Designing a minibinder against a GtrA-like protein

The target is a GtrA-like protein domain-containing protein from Opitutae, and the sequence used may be a single domain of it.

Target sequence: MAALASAFFILWGVYINWNYGTEAIIQVGVTQGIISFVSTFISSDALQRLYRTIKRFGWHGSINVPVGFLLINGAIFGAHFLAGTPRILPTMAPGLIVSVFFCSAYTYRLSLAFAKREA

Starting binder, 64 residues: DYDPYDDDPDFEELLELDLEILDDLVDDMDEIVEKNGGPFAEFLRFQFKHFRDAIRFLLNFVKQ

Modelled complex:
């Protein structure tokens, strides 16, 4: 079940970097697989902790969306950069699109959960 | 002085809240797909379900 969702991002990365040789294809597939596995945990943990921090500073919780998006995708960019992915941003493109909706929807529901605690 | 944002949750508590939120997101996506879904909405629902299932697995593992 979970492997099918990750498989899309792995195959996309391989497709985008196909013309850079077998070693690059293998490296991109491994990097994307590791990212897919790790990011499922780190993204939600980061969004929760960041939201708490933002609200403790007295700022509006919606700031969590752009800041969370940048932190999560910045880390993924860094991982690809360090691994040597030839075409980083095209490789990341589907994940960037999904993360826009994920960060927004997650933060909205997170704000509702904390609203119950305030009441 | 109660501060709801200074609750300092442990790892299990983070995962429990995470699963609650992800279950709600999946329900939201199920509703969107049912009312006016397209290939993109179904893709997002699939990705969110994957995410929710992964966190549920991890939470169950941590509770062992």
């Amino acid at each position: 079940m979970a492997a099918l969702a990750s498989a899309f991002f792995i195959l996309w990365g391989v497709y985008i970097n196909w013309n850079y040789g077998t070693e690059a294809i293998i490296q991109v597939g491994v990097t994307q697989g590791i990212i897919s596995f790790v990011s499922t945990f780190i993204s939600s943990d980061a969004l929760q902790r960041l939201y708490r921090t933002i609200k403790r500073f007295g700022w509006h919780g919606s700031i969590n969306v752009p800041v969370g998006f940048l932190l999560i995708n910045g880390a993924i960019f860094g991982a690809h950069f360090l691994a040597g992915t030839p075409r980083i941003l095209p490789t990341m493109a589907p994940g960037l699109i999904v993360s826009v909706f994920f960060c927004s929807a997650y933060t909205y529901r997170l704000s509702l959960a904390f609203a119950k605690r305030e009441a | 002085d109660y501060d709801p944002y200074d609750d300092d949750p442990d790892f299990e508590e983070l995962l429990e809240l995470d699963l609650e939120i992800l279950d709600d997101l999946v329900d939201d996506m199920d509703e969107i797909v049912e009312k006016n879904g397209g290939p993109f909405a179904e893709f997002l629902r699939f990705q969110f379900k994957h995410f929710r299932d992964a966190i549920r697995f991890l939470l169950n593992f941590v509770k062992q």

The target site is almost entirely helical. It combines a hydrophobic surface (Phe8, Phe9, Phe41, Val98, Phe101, Phe102), a polar patch (Thr40, Ser44, Asp45, Gln48) and several arginines. The binder meets it with an N-terminal loop and two helices. All structures and effects on binding here come from computational prediction, not measurement. Each variant mutates the parent, meaning the best binder so far.

1. Q: What do Y5F, F46Y, F51L and L58F do to the starting design?

A: They are predicted to weaken binding. In the binder's loop, Phe5 lacks the hydroxyl of Tyr5 and loses both the hydrogen bond to target Glu118 and the surrounding packing. Salt bridges from binder Asp7 also disappear. On helix 2, Leu51 no longer reaches target Ser44, Phe58 keeps the contact with target Phe41, and Tyr46 adds a backbone bond to target Met1. The loosened loop may outweigh that gain.

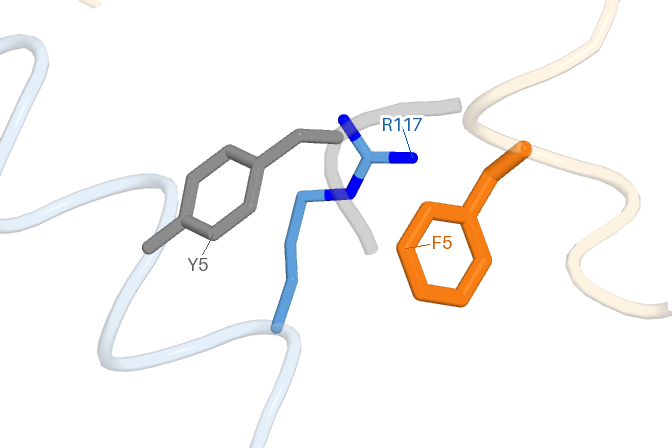
Y5F near target Arg117, with the old binder laid onto the new pose, the old side chain gray, the new one orange and the target blue. The close-ups each come from a single predicted structure, whose polar contacts are dashed; a bond that most other predictions lack is treated as absent in the text.

2. Q: How does the binder respond to L14E, F40A, F43Q and L44T?

A: Binding is predicted to weaken. Glu14 on helix 1 forms a salt bridge with target Arg49 but sits near the like-charged target Asp45. The other mutations strip much of helix 2's packing from target Ile97, Val98 and Phe101, a greasy surface that small or polar side chains probably cover poorly.

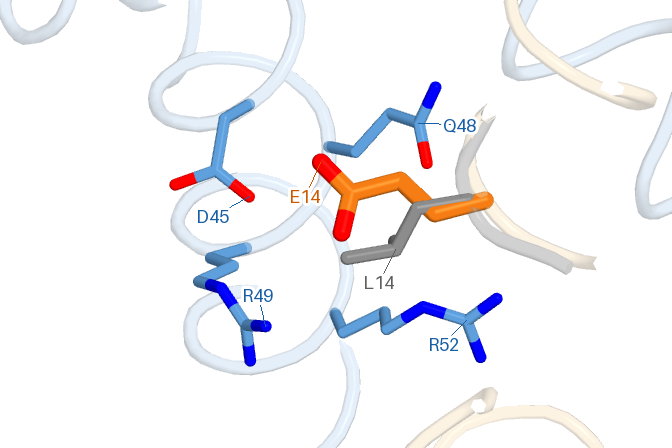
L14E beside target Asp45, Gln48, Arg49 and Arg52.

3. Q: What follows from L15F, L22A, D24E and D28L, all on helix 1?

A: This set is predicted to weaken binding. Phe15 gains a contact with target Phe41, and Glu24 still lies against target Arg109. However, Ala22 is too short to reach target Phe102 and Tyr106, and uncharged Leu28 cannot keep the salt bridge to target Arg109.

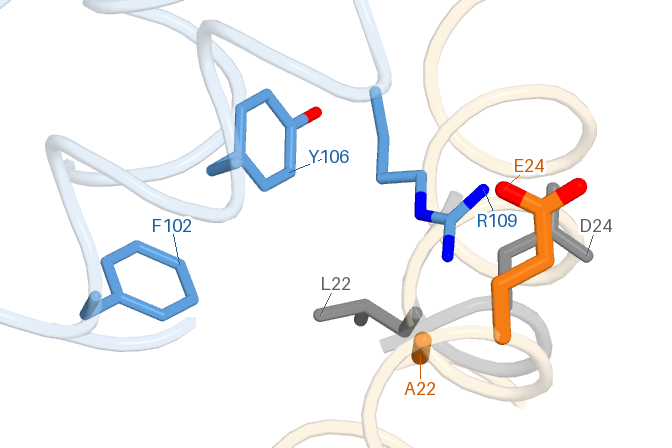
D24E and L22A with target Phe102, Tyr106 and Arg109.

4. Q: What about D7F, F11W, L22Y and F43V?

A: The prediction is weaker binding. Phe7 trades the loop's salt bridges to target Arg52 and Arg117 for contact with target Thr53, while Trp11 only grazes the target. Tyr22 takes over binder Asp18's hydrogen bond to target Ser44 but leaves target Phe102. The smaller Val43 touches target Ala5 in place of Phe8 and Val98.

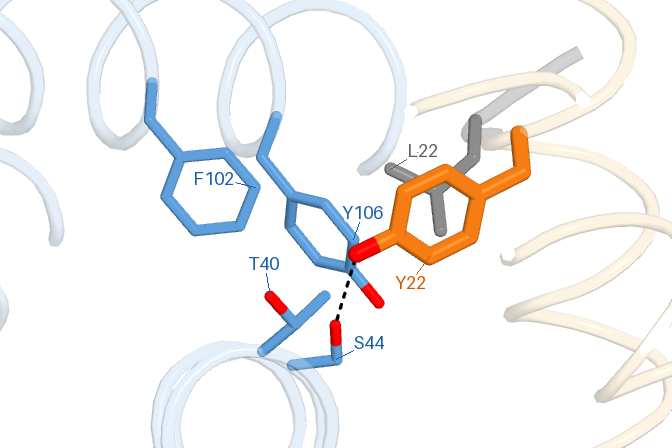
L22Y among target Thr40, Ser44, Phe102 and Tyr106.

5. Q: How do L14S, I21L, Q47S and L58D fare?

A: They are predicted to weaken binding greatly. The binder cannot be placed reliably, so no new contacts explain the result. In the parent, these positions touch target Gln48, Tyr106, Leu110, Phe9 and Phe41. Putting a charge beside target Phe41 is one plausible cost.

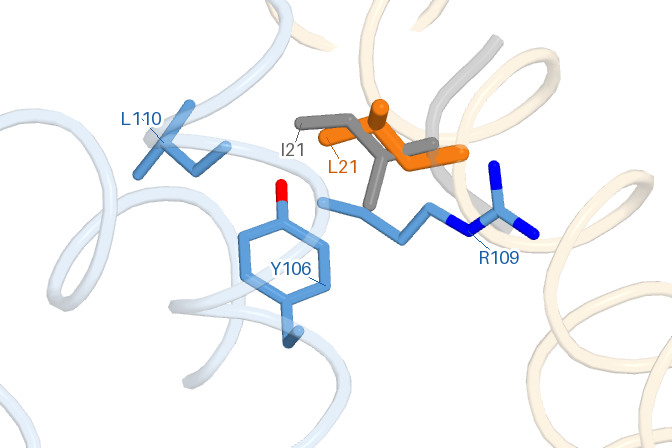
I21L with target Tyr106, Arg109 and Leu110.

6. Q: What is the effect of D3S, L14H, F46M and F51H?

A: They are predicted to strengthen binding, and this variant becomes the parent. His14 on helix 1 adds hydrogen bonds to target Asp45 and Gln48. His51 on helix 2 keeps a ring against target Phe102 while bonding to target Ser44 and the backbone of Thr40. Ser3 gives up a salt bridge to target Arg56, and Met46 holds target Leu4 but not Ala5. The histidines seem suited to the polar patch because they can both pack and hydrogen-bond, though neither is tested alone.

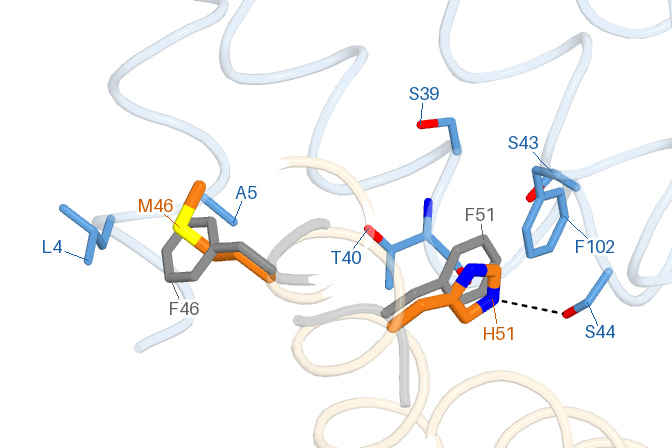
F51H and F46M with target Leu4, Ala5, Thr40, Ser44 and Phe102.

7. Q: What happens with D7V, P9V, H14L and H51F?

A: Predicted binding weakens. Both loop valines touch target Arg52, and the restored Leu14 and Phe51 still sit against the polar patch, but their side chains cannot hydrogen-bond to it. This supports a role for the histidines, although the loop mutations may also contribute.

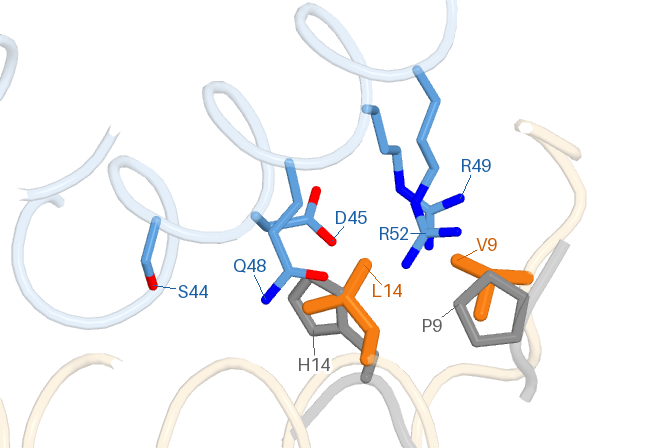
H14L and P9V near target Asp45, Gln48, Arg49 and Arg52.

8. Q: Where do D7T, F43A, F48M and H50Q lead?

A: They are predicted to weaken binding sharply. Thr7 preserves a backbone bond with target Arg52, so the cause more likely lies in helix 2. Ala43 abandons target Phe8, Phe9 and Val98, Met48 loses target Phe101, and Gln50 loses target Ala5. Removing these rings appears to thin the hydrophobic interface.

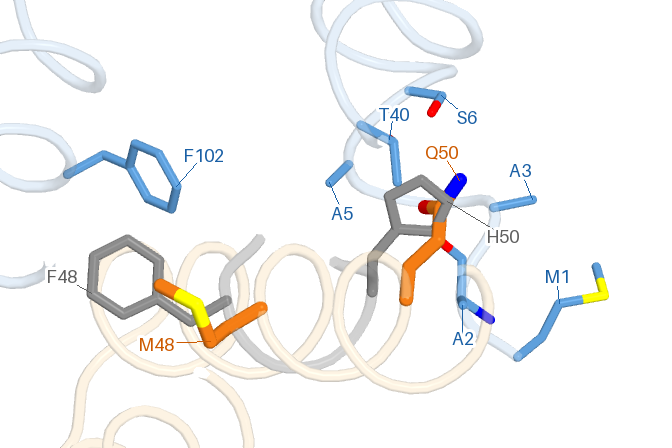
H50Q and F48M with target Ala2, Ala5, Thr40 and Phe102.

9. Q: How does a variant with D18N, E20D, F43H and F48L compare?

A: Much weaker binding is predicted. On helix 1, Asn18 keeps the hydrogen bonds to target Ser44 and Tyr106, and position 20 has little contact to lose. On helix 2, the more polar His43 retains only target Phe8, and Leu48 loses target Phe101. As in variant 8, replacing both phenylalanines is the likely cost.

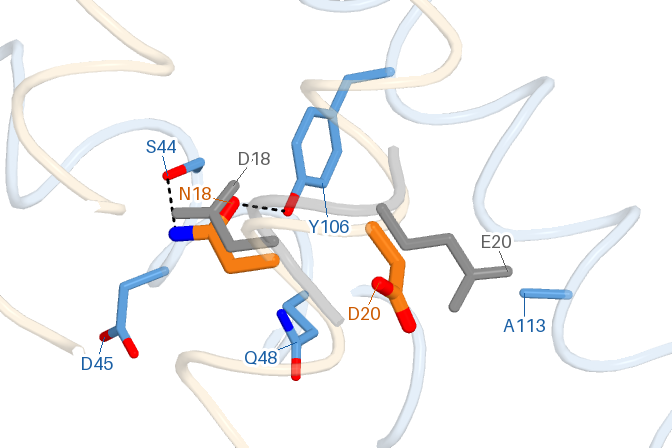
D18N and E20D near target Ser44, Tyr106 and Ala113.

10. Q: What comes of P9F, L17I, L44A and I55V?

A: Together they are predicted to weaken binding substantially. Binder Phe9 shifts from target Arg52 to Arg49, and Ile17 exchanges target Leu110 for Arg117. On helix 2, Ala44 falls short of target Val98 and Phe101, as Val55 does of target Phe41. New salt bridges from helix 1 apparently cannot replace that packing.

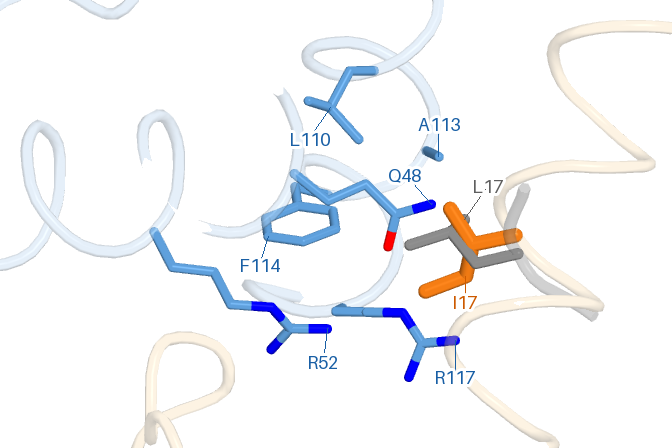
L17I among target Gln48, Leu110, Phe114 and Arg117.

11. Q: What do D7W, P9W, E20I and D28W bring?

A: They are predicted to weaken binding. Trp9 reaches target Phe114, but the loop loses its backbone bonds with target Arg52. Trp28 swaps the salt bridge to target Arg109 for contact with target Ala105, and Ile20 finds no lasting partner. Bulk seems a poor substitute for polar contacts near these arginines.

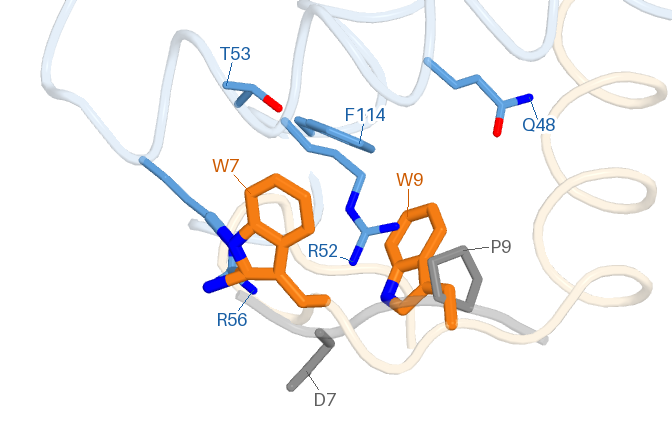
D7W and P9W with target Arg52, Arg56 and Phe114.

12. Q: How do D8Q, L17A, D18E and Q47I affect the design?

A: Binding is expected to weaken. Gln8 loses the loop's salt bridge to target Arg56, and Ala17 withdraws from target Leu110 and Phe114. Glu18 still bonds to target Ser44 but brings its negative charge close to target Asp45. Ile47 touches target Phe9 and Val98 yet cannot keep the hydrogen bond to target Ala5's backbone.

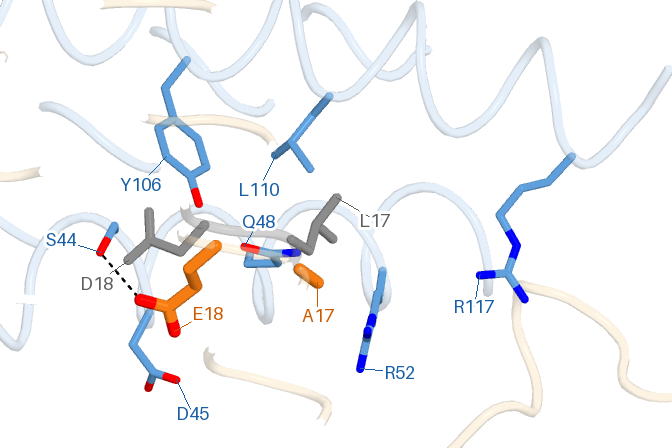
D18E and L17A near target Ser44, Asp45, Gln48 and Leu110.

13. Q: What results from D8E, L17F, I21Q and F40N?

A: The combination is predicted to weaken binding markedly. Glu8 keeps the salt bridge to target Arg56, and Phe17 extends its packing to target Ala113 and Arg117. The polar replacements are the likelier cause: Gln21 loses target Arg109 and Leu110, and Asn40 loses target Ile97 and Phe101.

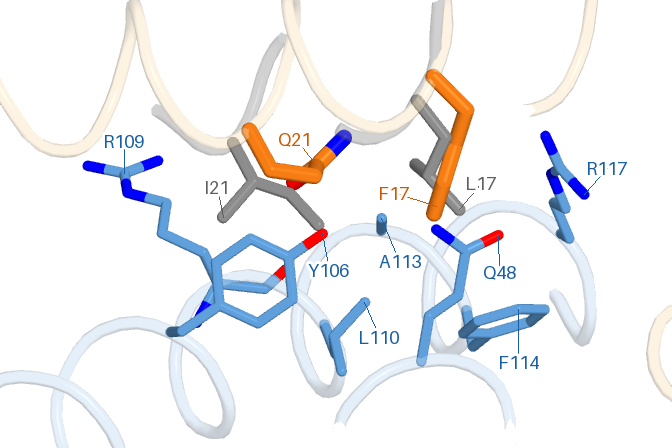
L17F and I21Q with target Tyr106, Arg109, Leu110 and Phe114.

14. Q: What about D10A, D18Q, I21V and D24A?

A: These are predicted to strengthen binding, making this variant the new parent. Gln18 gives up the bond to target Tyr106 but keeps the one to Ser44, adds one to Asp45 and gains a backbone bond with Gln48. It offers the reach of Glu18 in variant 12 without the repulsion, which may explain the gain. Val21 and Ala24 keep their predecessors' partners, and Ala10 in the loop has no stable contact. Binder His14 shifts from target Asp45 to Arg49. No single mutation is isolated.

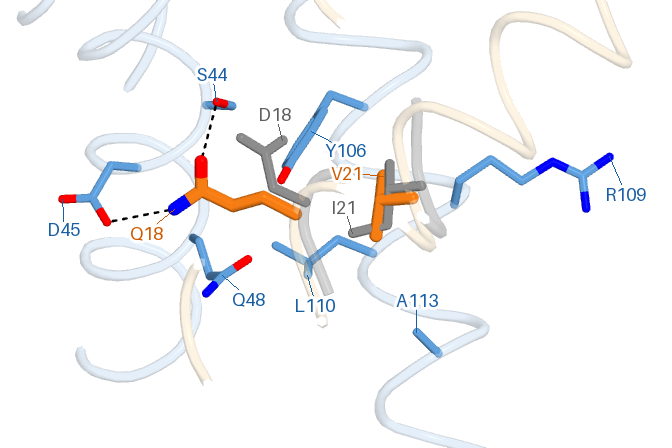
D18Q and I21V with target Ser44, Asp45, Gln48, Tyr106 and Leu110.

15. Q: What happens with Q18D, V21I, A24D and H51F?

A: These reversions are predicted to weaken binding greatly. Ile21 and Asp24 touch the same target residues as before. Asp18 regains target Tyr106 but loses Asp45 and Gln48, while Phe51 forfeits the bonds to target Thr40 and Ser44. Hydrogen bonding across the polar patch again looks important.

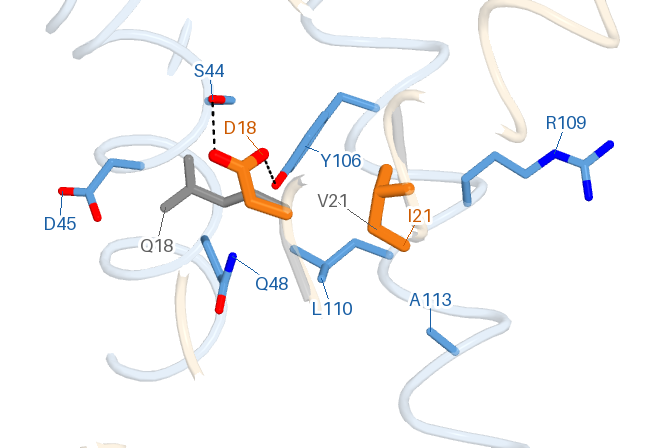
Q18D and V21I beside target Ser44, Asp45, Gln48, Tyr106 and Leu110.

16. Q: How do A24G, L25P, D28L and A54E turn out?

A: Predicted binding is far weaker. Gly24, Pro25 and Leu28 largely release target Arg109, although binder Asp27 picks up a salt bridge to it. Glycine and proline also tend to destabilize helices, which may account for binder Leu17 losing target Leu110 and Phe114. On helix 2, Glu54 leaves target Phe41 to bond with Thr40.

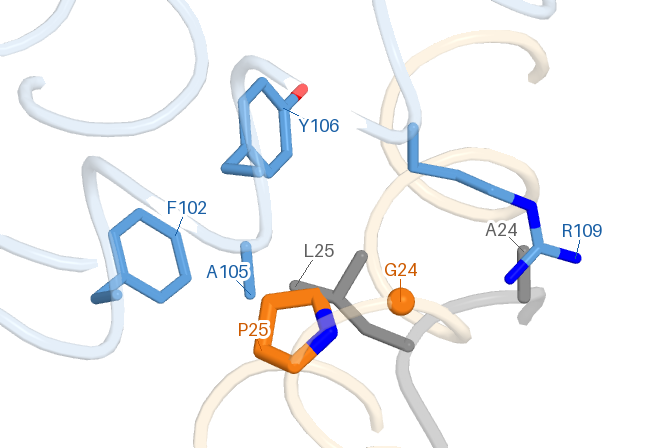
L25P and A24G with target Phe102, Ala105, Tyr106 and Arg109.

The best design is variant 14, which carries D3S, L14H, F46M and F51H from variant 6, plus D10A, D18Q, I21V and D24A. It is predicted to bind far more strongly than the starting design, with a confidently modelled interface.

Final binder: DYSPYDDDPAFEEHLELQLEVLDALVDDMDEIVEKNGGPFAEFLRMQFKHHRDAIRFLLNFVKQ

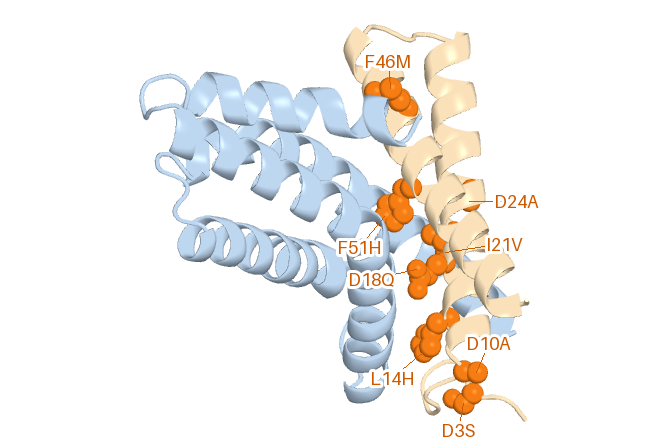
The final complex, with the target pale blue, the binder pale orange and side chains that differ from the start as orange spheres.

Because the mutations come in groups, the preferences at each position are inferences. At the target's polar patch, the predictions favor side chains that both pack and hydrogen-bond: binder His14, Gln18 and His51. Over the hydrophobic surface they favor large nonpolar residues on helix 2, namely Phe40, Phe43, Leu44, Phe48, Ile55 and Leu58, with Gln47 bonding to the target backbone. On helix 1 they favor nonpolar Leu17, Val21, Leu22 and Leu25. Around the edges, they favor keeping binder Tyr5 against target Glu118, and binder Asp8 and Asp28 opposite target Arg56 and Arg109.

The predictions disfavor small or polar replacements on the hydrophobic face, glutamate near target Asp45, bulky hydrophobic residues in place of salt bridges, and glycine or proline within helix 1.